Nanobody mutants against a Thermococcus adenine DNA glycosylase

The starting design was a 124-residue nanobody with no well-defined place on its target, an adenine DNA glycosylase from Thermococcus. Every structure and every effect on binding described here was computed, and none was measured.

Target sequence: METPDENTELIEFFVNSLLSWYYQNGRNFPWRETRDPYRILVAELMLQRTKASQVVPVYLEFIKEFPDVLSLSRASPERIREYFSRLGLEWRAEKVLALAKILAEKYEGRIPCDRKELLSLPGIGQYISAAVLSFACDVPVAVVDSNVVRVLSRYFGVTPKGEGRRDRKILGLASKILPKHSHREYNFAIIDFAALICTPKKPKCKRCPLREKCSNKLL

Starting nanobody: QVQLVESGGGLVQPGGSLRLSCAASGFTSSLKIMAWFRQAPGKEREGVSWLLIDINATTYVDSVKDRFTISRHNANNTVYLQMNMLKPEDTAIYYCAASTRFFPRKNLEKYLYWGQGTQVTVSS

Structure prediction before any mutation:
Amino acid sequence: METPDENTELIEFFVNSLLSWYYQNGRNFPWRETRDPYRILVAELMLQRTKASQVVPVYLEFIKEFPDVLSLSRASPERIREYFSRLGLEWRAEKVLALAKILAEKYEGRIPCDRKELLSLPGIGQYISAAVLSFACDVPVAVVDSNVVRVLSRYFGVTPKGEGRRDRKILGLASKILPKHSHREYNFAIIDFAALICTPKKPKCKRCPLREKCSNKLL
Amino acid sequence: QVQLVESGGGLVQPGGSLRLSCAASGFTSSLKIMAWFRQAPGKEREGVSWLLIDINATTYVDSVKDRFTISRHNANNTVYLQMNMLKPEDTAIYYCAASTRFFPRKNLEKYLYWGQGTQVTVSS
Repeated sequence: METPDENTELIEFFVNSLLSWYYQNGRNFPWRETRDPYRILVAELMLQRTKASQVVPVYLEFIKEFPDVLSLSRASPERIREYFSRLGLEWRAEKVLALAKILAEKYEGRIPCDRKELLSLPGIGQYISAAVLSFACDVPVAVVDSNVVRVLSRYFGVTPKGEGRRDRKILGLASKILPKHSHREYNFAIIDFAALICTPKKPKCKRCPLREKCSNKLL
Repeated sequence: QVQLVESGGGLVQPGGSLRLSCAASGFTSSLKIMAWFRQAPGKEREGVSWLLIDINATTYVDSVKDRFTISRHNANNTVYLQMNMLKPEDTAIYYCAASTRFFPRKNLEKYLYWGQGTQVTVSS
């Protein structure tokens, strides 16, 4: 019947365990050392199905050449394509330039810290908008991709319908558990945990800080 | 912008207890981590205990686990280190440190703010 204290306790254990684990085991990337929305947006546009380690050198060279929206808006499409081709993402170059021109012209070179405005921009979907809001704008928004869905599904015992990152139940859960004052670090923590521990194949449950309360019966 | 002042050090017998205090002043609302470090004579400074402020979570180096407790009093921005069952090996200058950034511990523990240190001596 009633177990609201059990649900609260389960959520607190999840969040606190992930944040403590992240402090000791988390990855460090240059885009995590800034709160500049432009630099974070650039990183997220480069992070697709590409390893973060491959993105690092391209990202650093890119932001050195194009340190802000205005400089990027004046770049040649060919130069942007050169950078993105190193990541296998050359097809994004025209959208990246269009995005920069809109930000320069309509937003005076600023990246809006508003979900609706971010989602209206070319190349910016739910994941990138959430990343900008949480990592740069200090807005408590859960960052959800298929890896995060996997962790939430396994730990809480929830089966997503269809595409999990669009499942209202999964998104509602992600929002409910999000810590308001540590949301940026929590989002980093769950992303890293999914990559390093709760992997798609052969999750490392023996070393998992969540093992005690995890609902996953498939492991 | 943040000043840290330690107090509470002193001379104690083996098995005894001391409580160190670190008073933080200035722009303390931006702090993410407060920590204790120590430096024994002839040795490098080492981390002892860490407090993750946002979630009030604590971490300890293995050699002090179950003997030392880090805690915080929000009303006066003071962090404490309760040190029990003290050993001669705990003799060191103890430093309070703070960071406005949440770093993964293993990468770089770059603390922006440091106190002056307080001496703890454990002698028979």

Residues are numbered sequentially along each chain, without an antibody numbering scheme. Each mutant was made from the working design, meaning the best one so far, and compared with it.

1. R101I replaced a long, positive side chain in CDR3 with a branched hydrocarbon. With the starting pose uncertain, R101 had no contacts that could be assigned. The swap was predicted to impair binding and was dropped. The mutant had no reliable pose either, so there was no structural explanation to offer.

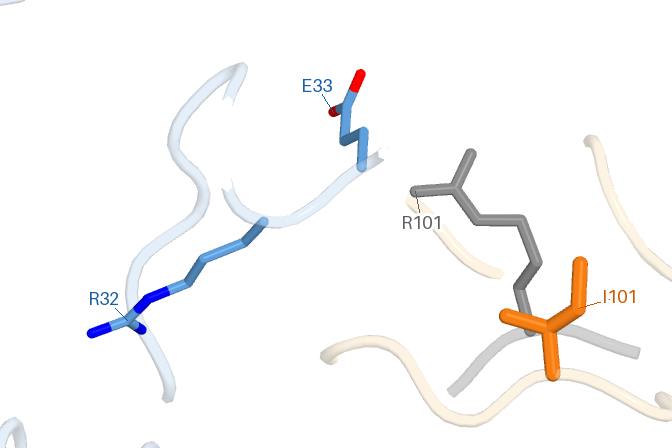
R101I near target R32 and E33, with the old side chain in gray, the new one in orange and the target's residues in blue. The close-ups each come from a single predicted structure, whose polar contacts are dashed; some don't hold up in repeat predictions, and the text doesn't count them.

2. I55T put a smaller, more polar side chain into CDR2, where I55 likewise had no known partner. Relative to the working design, it made the predicted interaction weaker. The nanobody still had no settled position, and the contacts could not say why it did worse. I55 stayed.

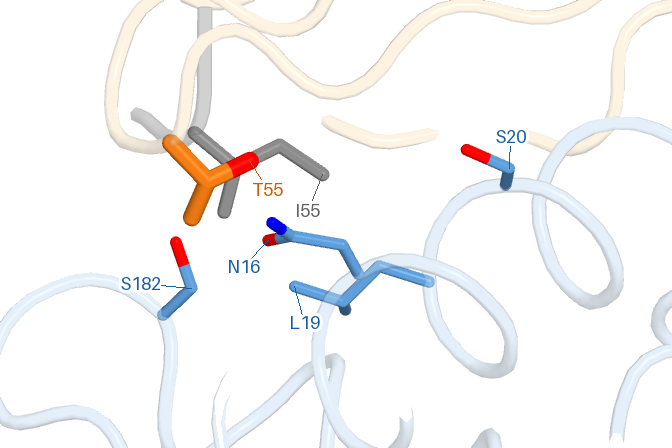
I55T with target N16, L19, S20 and S182.

3. L52Y exchanged a CDR2 leucine, also without assignable contacts, for a larger aromatic residue. The change hurt predicted binding and was set aside. Once again no trustworthy pose emerged from which to read a cause.

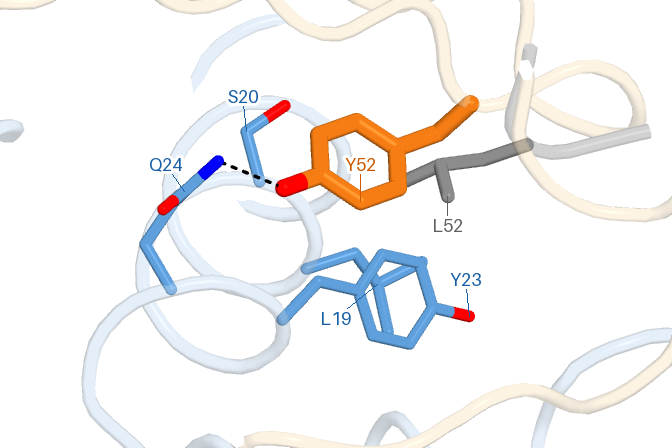
L52Y with target L19, S20, Y23 and Q24.

4. W50S cut a bulky CDR2 tryptophan, whose contacts were undefined, down to serine. It was expected to improve binding greatly, and it became the working design. The nanobody now took a definite position against the target helix carrying L19, S20 and Y23, with S50 both packing against Y23 and hydrogen bonding to it. Most likely the tryptophan had occupied space that this tyrosine needed, whereas serine made room and supplied a polar partner.

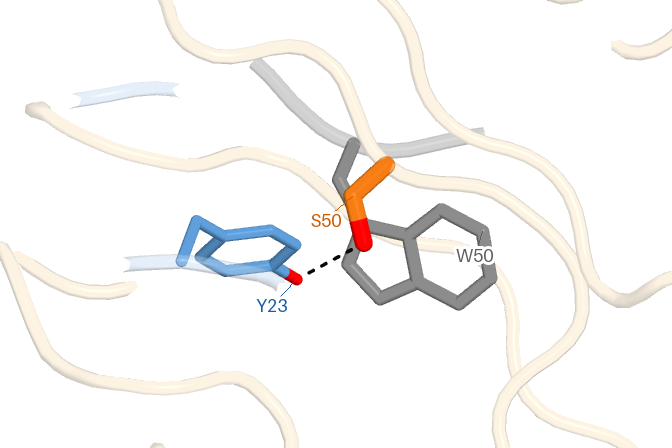
W50S with target Y23.

5. I55Q+F102I+R105L altered three contact residues at once. I55 had rested on target N16, L19 and S20, and F102 on L19, Y22, Y23 and E185. R105 had lain against Y23 and shared a backbone-to-backbone hydrogen bond with it. The combination was predicted to impair binding severely and was discarded. The defined pose was gone, plausibly because so much of the packing around L19 and Y23 had changed together, although no one swap could be blamed.

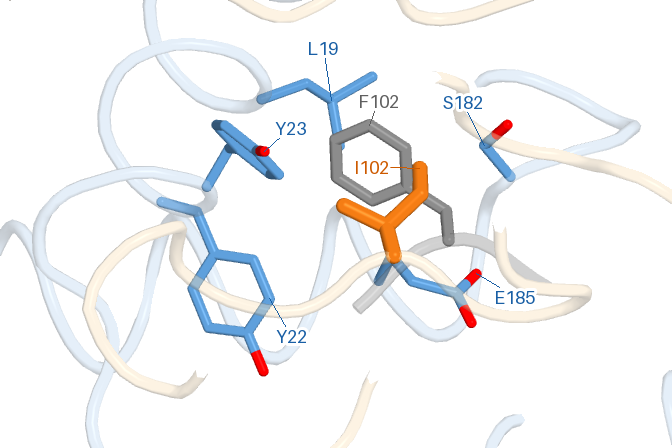
F102I with target L19, Y22, Y23, S182 and E185.

6. I33T+I55L+R101W touched all three CDRs. The nanobody's I33 had packed against target Y23, I55 had covered N16, L19 and S20, and R101 had sat close to the like charges of target R35 and R184. Compared with the working design, the modelled interaction was far weaker, and none of the swaps was kept. The pose again became uncertain. Any relief of charge repulsion may have been outweighed by disturbed packing or by the bulk of tryptophan, but these effects could not be separated.

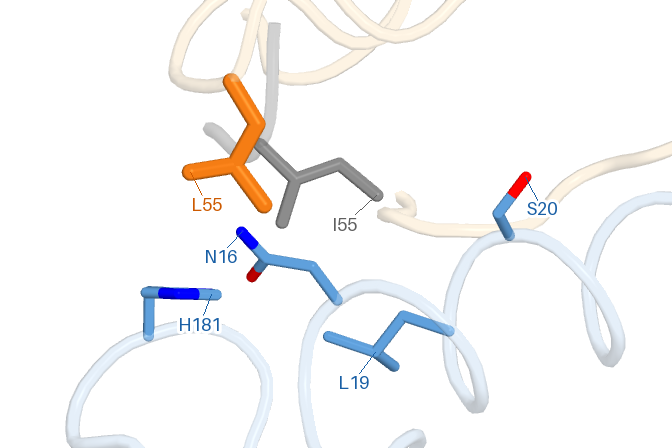
I55L with target N16, L19, S20 and H181, the mutant laid onto the earlier design's pose.

7. I55D, made alone, introduced a negative charge where isoleucine had lain across target N16, L19 and S20. The change hurt predicted binding badly, left no dependable pose and was rejected. A carboxylate is costly to strip of water and a poor partner for a leucine, so this patch probably needed a nonpolar cover. That reading fitted the threonine and glutamine mutants too. The mutant containing leucine had also fared poorly, which left open whether isoleucine's particular shape mattered.

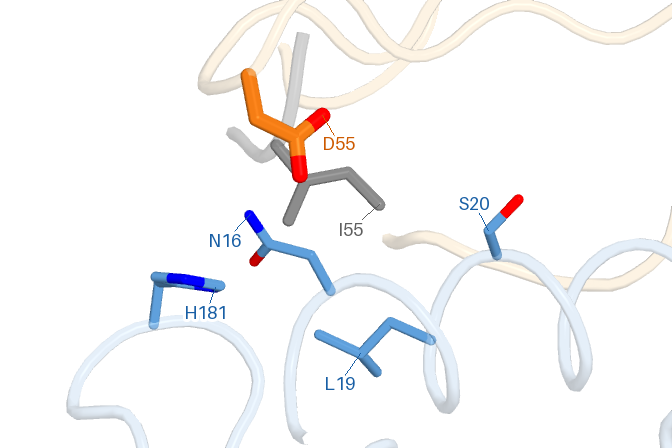
I55D with target N16, L19, S20 and H181, the mutant laid onto the earlier design's pose.

8. Y111G removed a CDR3 side chain that had hydrogen bonded to target Y23. It was expected to improve binding and joined W50S in the working design. G111 made no lasting contact with the target. Elsewhere, the nanobody's R105 gained a hydrogen bond to target Q24, while its T59 stopped packing on that residue. Glycine may have let the loop settle a little differently, and the lost tyrosine bond was apparently dispensable.

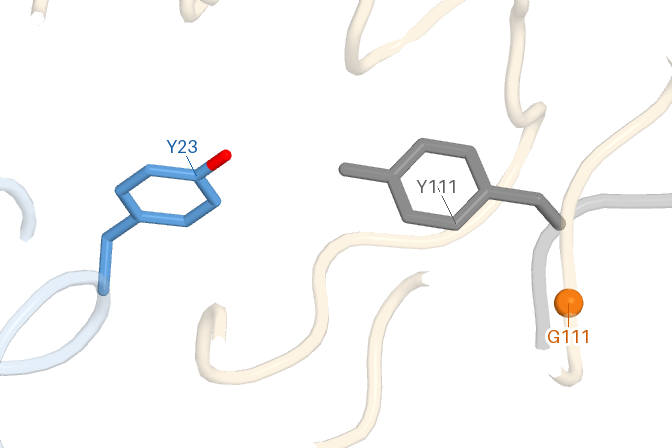
Y111G with target Y23.

9. S50G took away the small side chain that had packed against target Y23 and hydrogen bonded to it. The swap was predicted to impair binding sharply, so serine was retained. G50 only grazed Y23, and the return of contact between the nanobody's T59 and target Q24 did not compensate. Taken with the tryptophan result, this suggested that making room was only part of the job: position 50 also had to reach the tyrosine, probably with a hydroxyl.

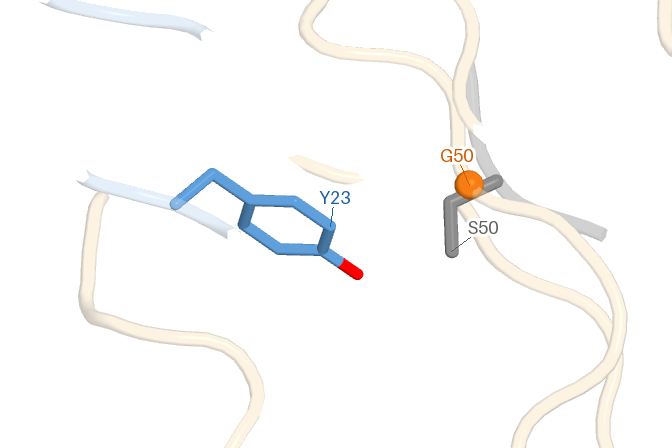
S50G with target Y23.

10. F102L+N107Y changed two CDR3 residues. F102 had contacted target L19, Y22, Y23 and E185, while N107 had touched N28. Relative to the working design, the pair made the predicted interaction stronger, and both were carried forward. L102 kept only Y23 and E185, but Y107 spread over both R27 and N28 in the target loop. The nanobody also lost the packing of I55 on S20 and a hydrogen bond from K106 to the backbone of G26. The broad tyrosine ring may have paid for those losses, though neither swap was tested alone.

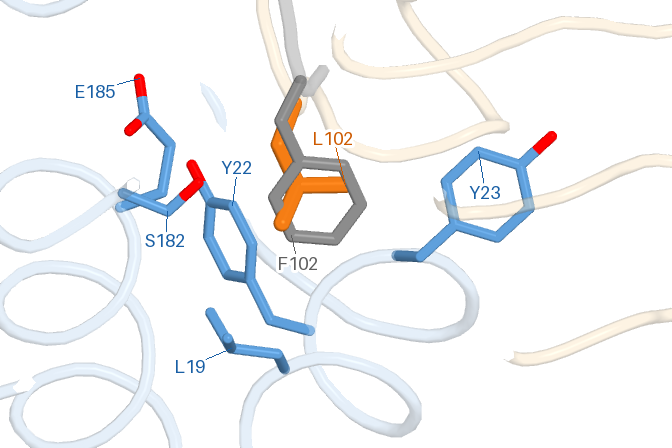
F102L with target L19, Y22, Y23, S182 and E185.

11. L102D placed a carboxylate where leucine had packed against target Y23 and E185. The change hurt computed binding a great deal and was not kept. D102 lost Y23 and remained against E185, bringing two negative charges together. Repulsion and the loss of nonpolar packing were the likely causes.

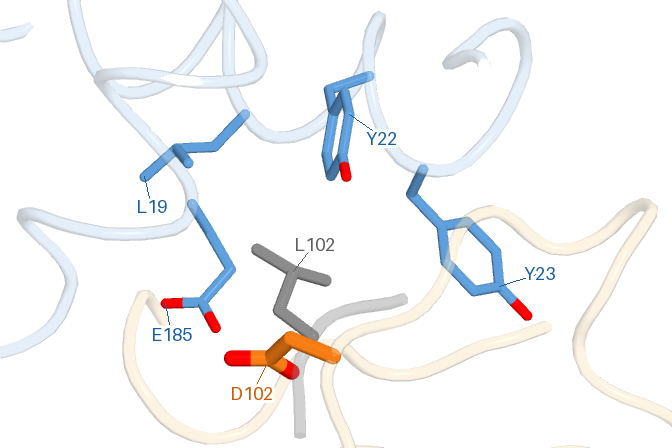
L102D with target L19, Y22, Y23 and E185.

12. L102W put the largest aromatic side chain in place of that same leucine, against target Y23 and E185. It was expected to weaken binding greatly, and leucine stayed. W102 reached L19 and kept E185 but no longer touched Y23. The nanobody's I55 regained target S20 and its K110 formed a salt bridge with target E33, yet these additions did not rescue the mutant. The indole was perhaps too large to fit while staying against Y23.

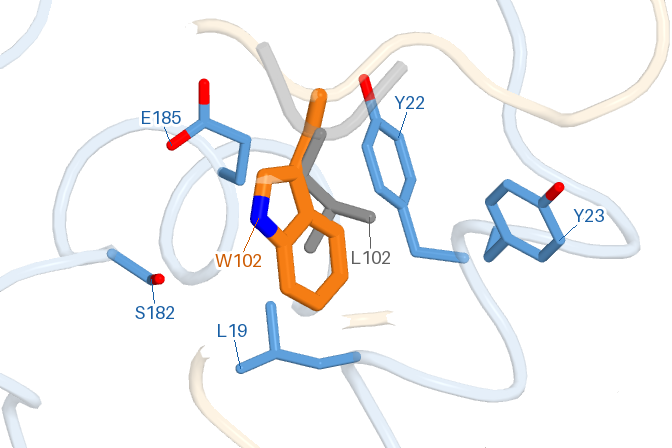
L102W with target L19, Y22, Y23, S182 and E185.

13. I33V+L102F+G111Y trimmed a CDR1 residue and restored two original side chains. I33 had packed on target Y23, L102 on Y23 and E185, and G111 had made no persistent contact. Together the swaps were predicted to improve binding, and this became the working design. V33 still met Y23, F102 added L19 while holding Y23 and E185, and Y111 just brushed target E33, with which K110 now formed a salt bridge. Fuller packing and the charge pair may both have helped, but the credit could not be divided. Since removing Y111 had helped earlier, its value might have depended on the surrounding residues.

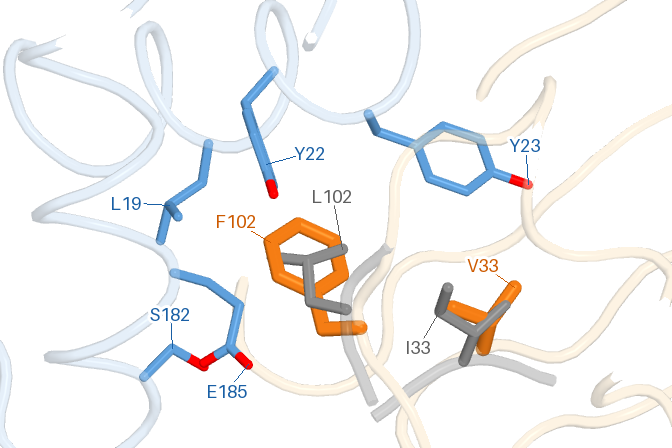
L102F and I33V with target L19, Y22, Y23, S182 and E185.

14. L108D+Y111F changed two CDR3 residues at the margin of the interface, where L108 had only skimmed target Y23 and Y111 had only skimmed target E33. Against the working design, the modelled interaction was far weaker, and both swaps were dropped. Neither new residue held a contact. The nanobody also lost its K110 salt bridge to E33 and the packing of T59 on Y23. One or both original residues may have supported the loop's shape, or the new negative charge may have competed for K110.

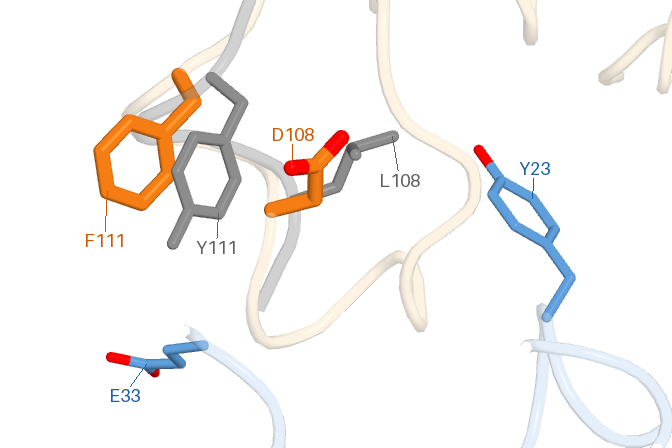
Y111F and L108D with target Y23 and E33.

15. F102R put a positive charge where phenylalanine had packed against target L19, Y23 and E185. The change hurt predicted binding severely and was discarded. Although arginine could in principle have paired with E185, the mutant had no reliable pose. With the aspartate and tryptophan results, this pointed to a site that preferred a nonpolar side chain of moderate size over either charge.

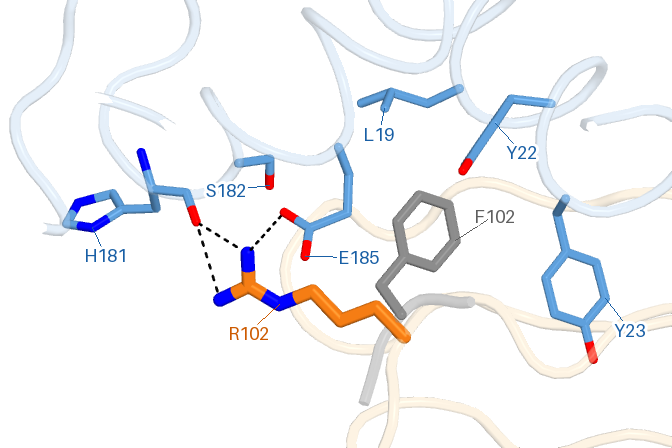
F102R with target L19, Y22, Y23, H181, S182 and E185.

The best design overall was mutant 13, which differed from the start by I33V+W50S+N107Y. It had a confidently modelled interface and was predicted to bind far better than the starting nanobody.

Final nanobody: QVQLVESGGGLVQPGGSLRLSCAASGFTSSLKVMAWFRQAPGKEREGVSSLLIDINATTYVDSVKDRFTISRHNANNTVYLQMNMLKPEDTAIYYCAASTRFFPRKYLEKYLYWGQGTQVTVSS

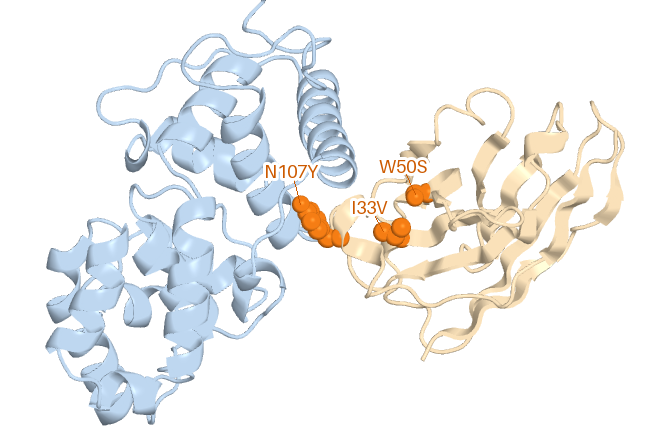
The whole final complex, with the target in pale blue, the nanobody in pale orange and the side chains that differ from the start as orange spheres.

The predictions favored a binder built around target Y23, enclosed by nanobody V33, S50, L52, T59, F102 and R105, with hydrogen bonds from S50 and the R105 backbone. The clearest preferences were a small hydroxyl side chain at 50, isoleucine at 55 over target N16, L19 and S20, and phenylalanine or leucine at 102, in touch with Y23. Along the target stretch from Y22 to N28, the favored design offered rings: P104 on Y22 and G26, F103 on N28, and Y107 on R27 and N28. Polar contacts completed the rim, from nanobody K32 to the H181 backbone, D54 to S182, and K110 to E33, though none was tested by swapping those residues.

The predictions argued against tryptophan or glycine at 50, polar or charged residues at 55, and either charge or excess bulk at 102. They also favored caution with 108 and 111, whose joint replacement was costly despite their faint contact with the target.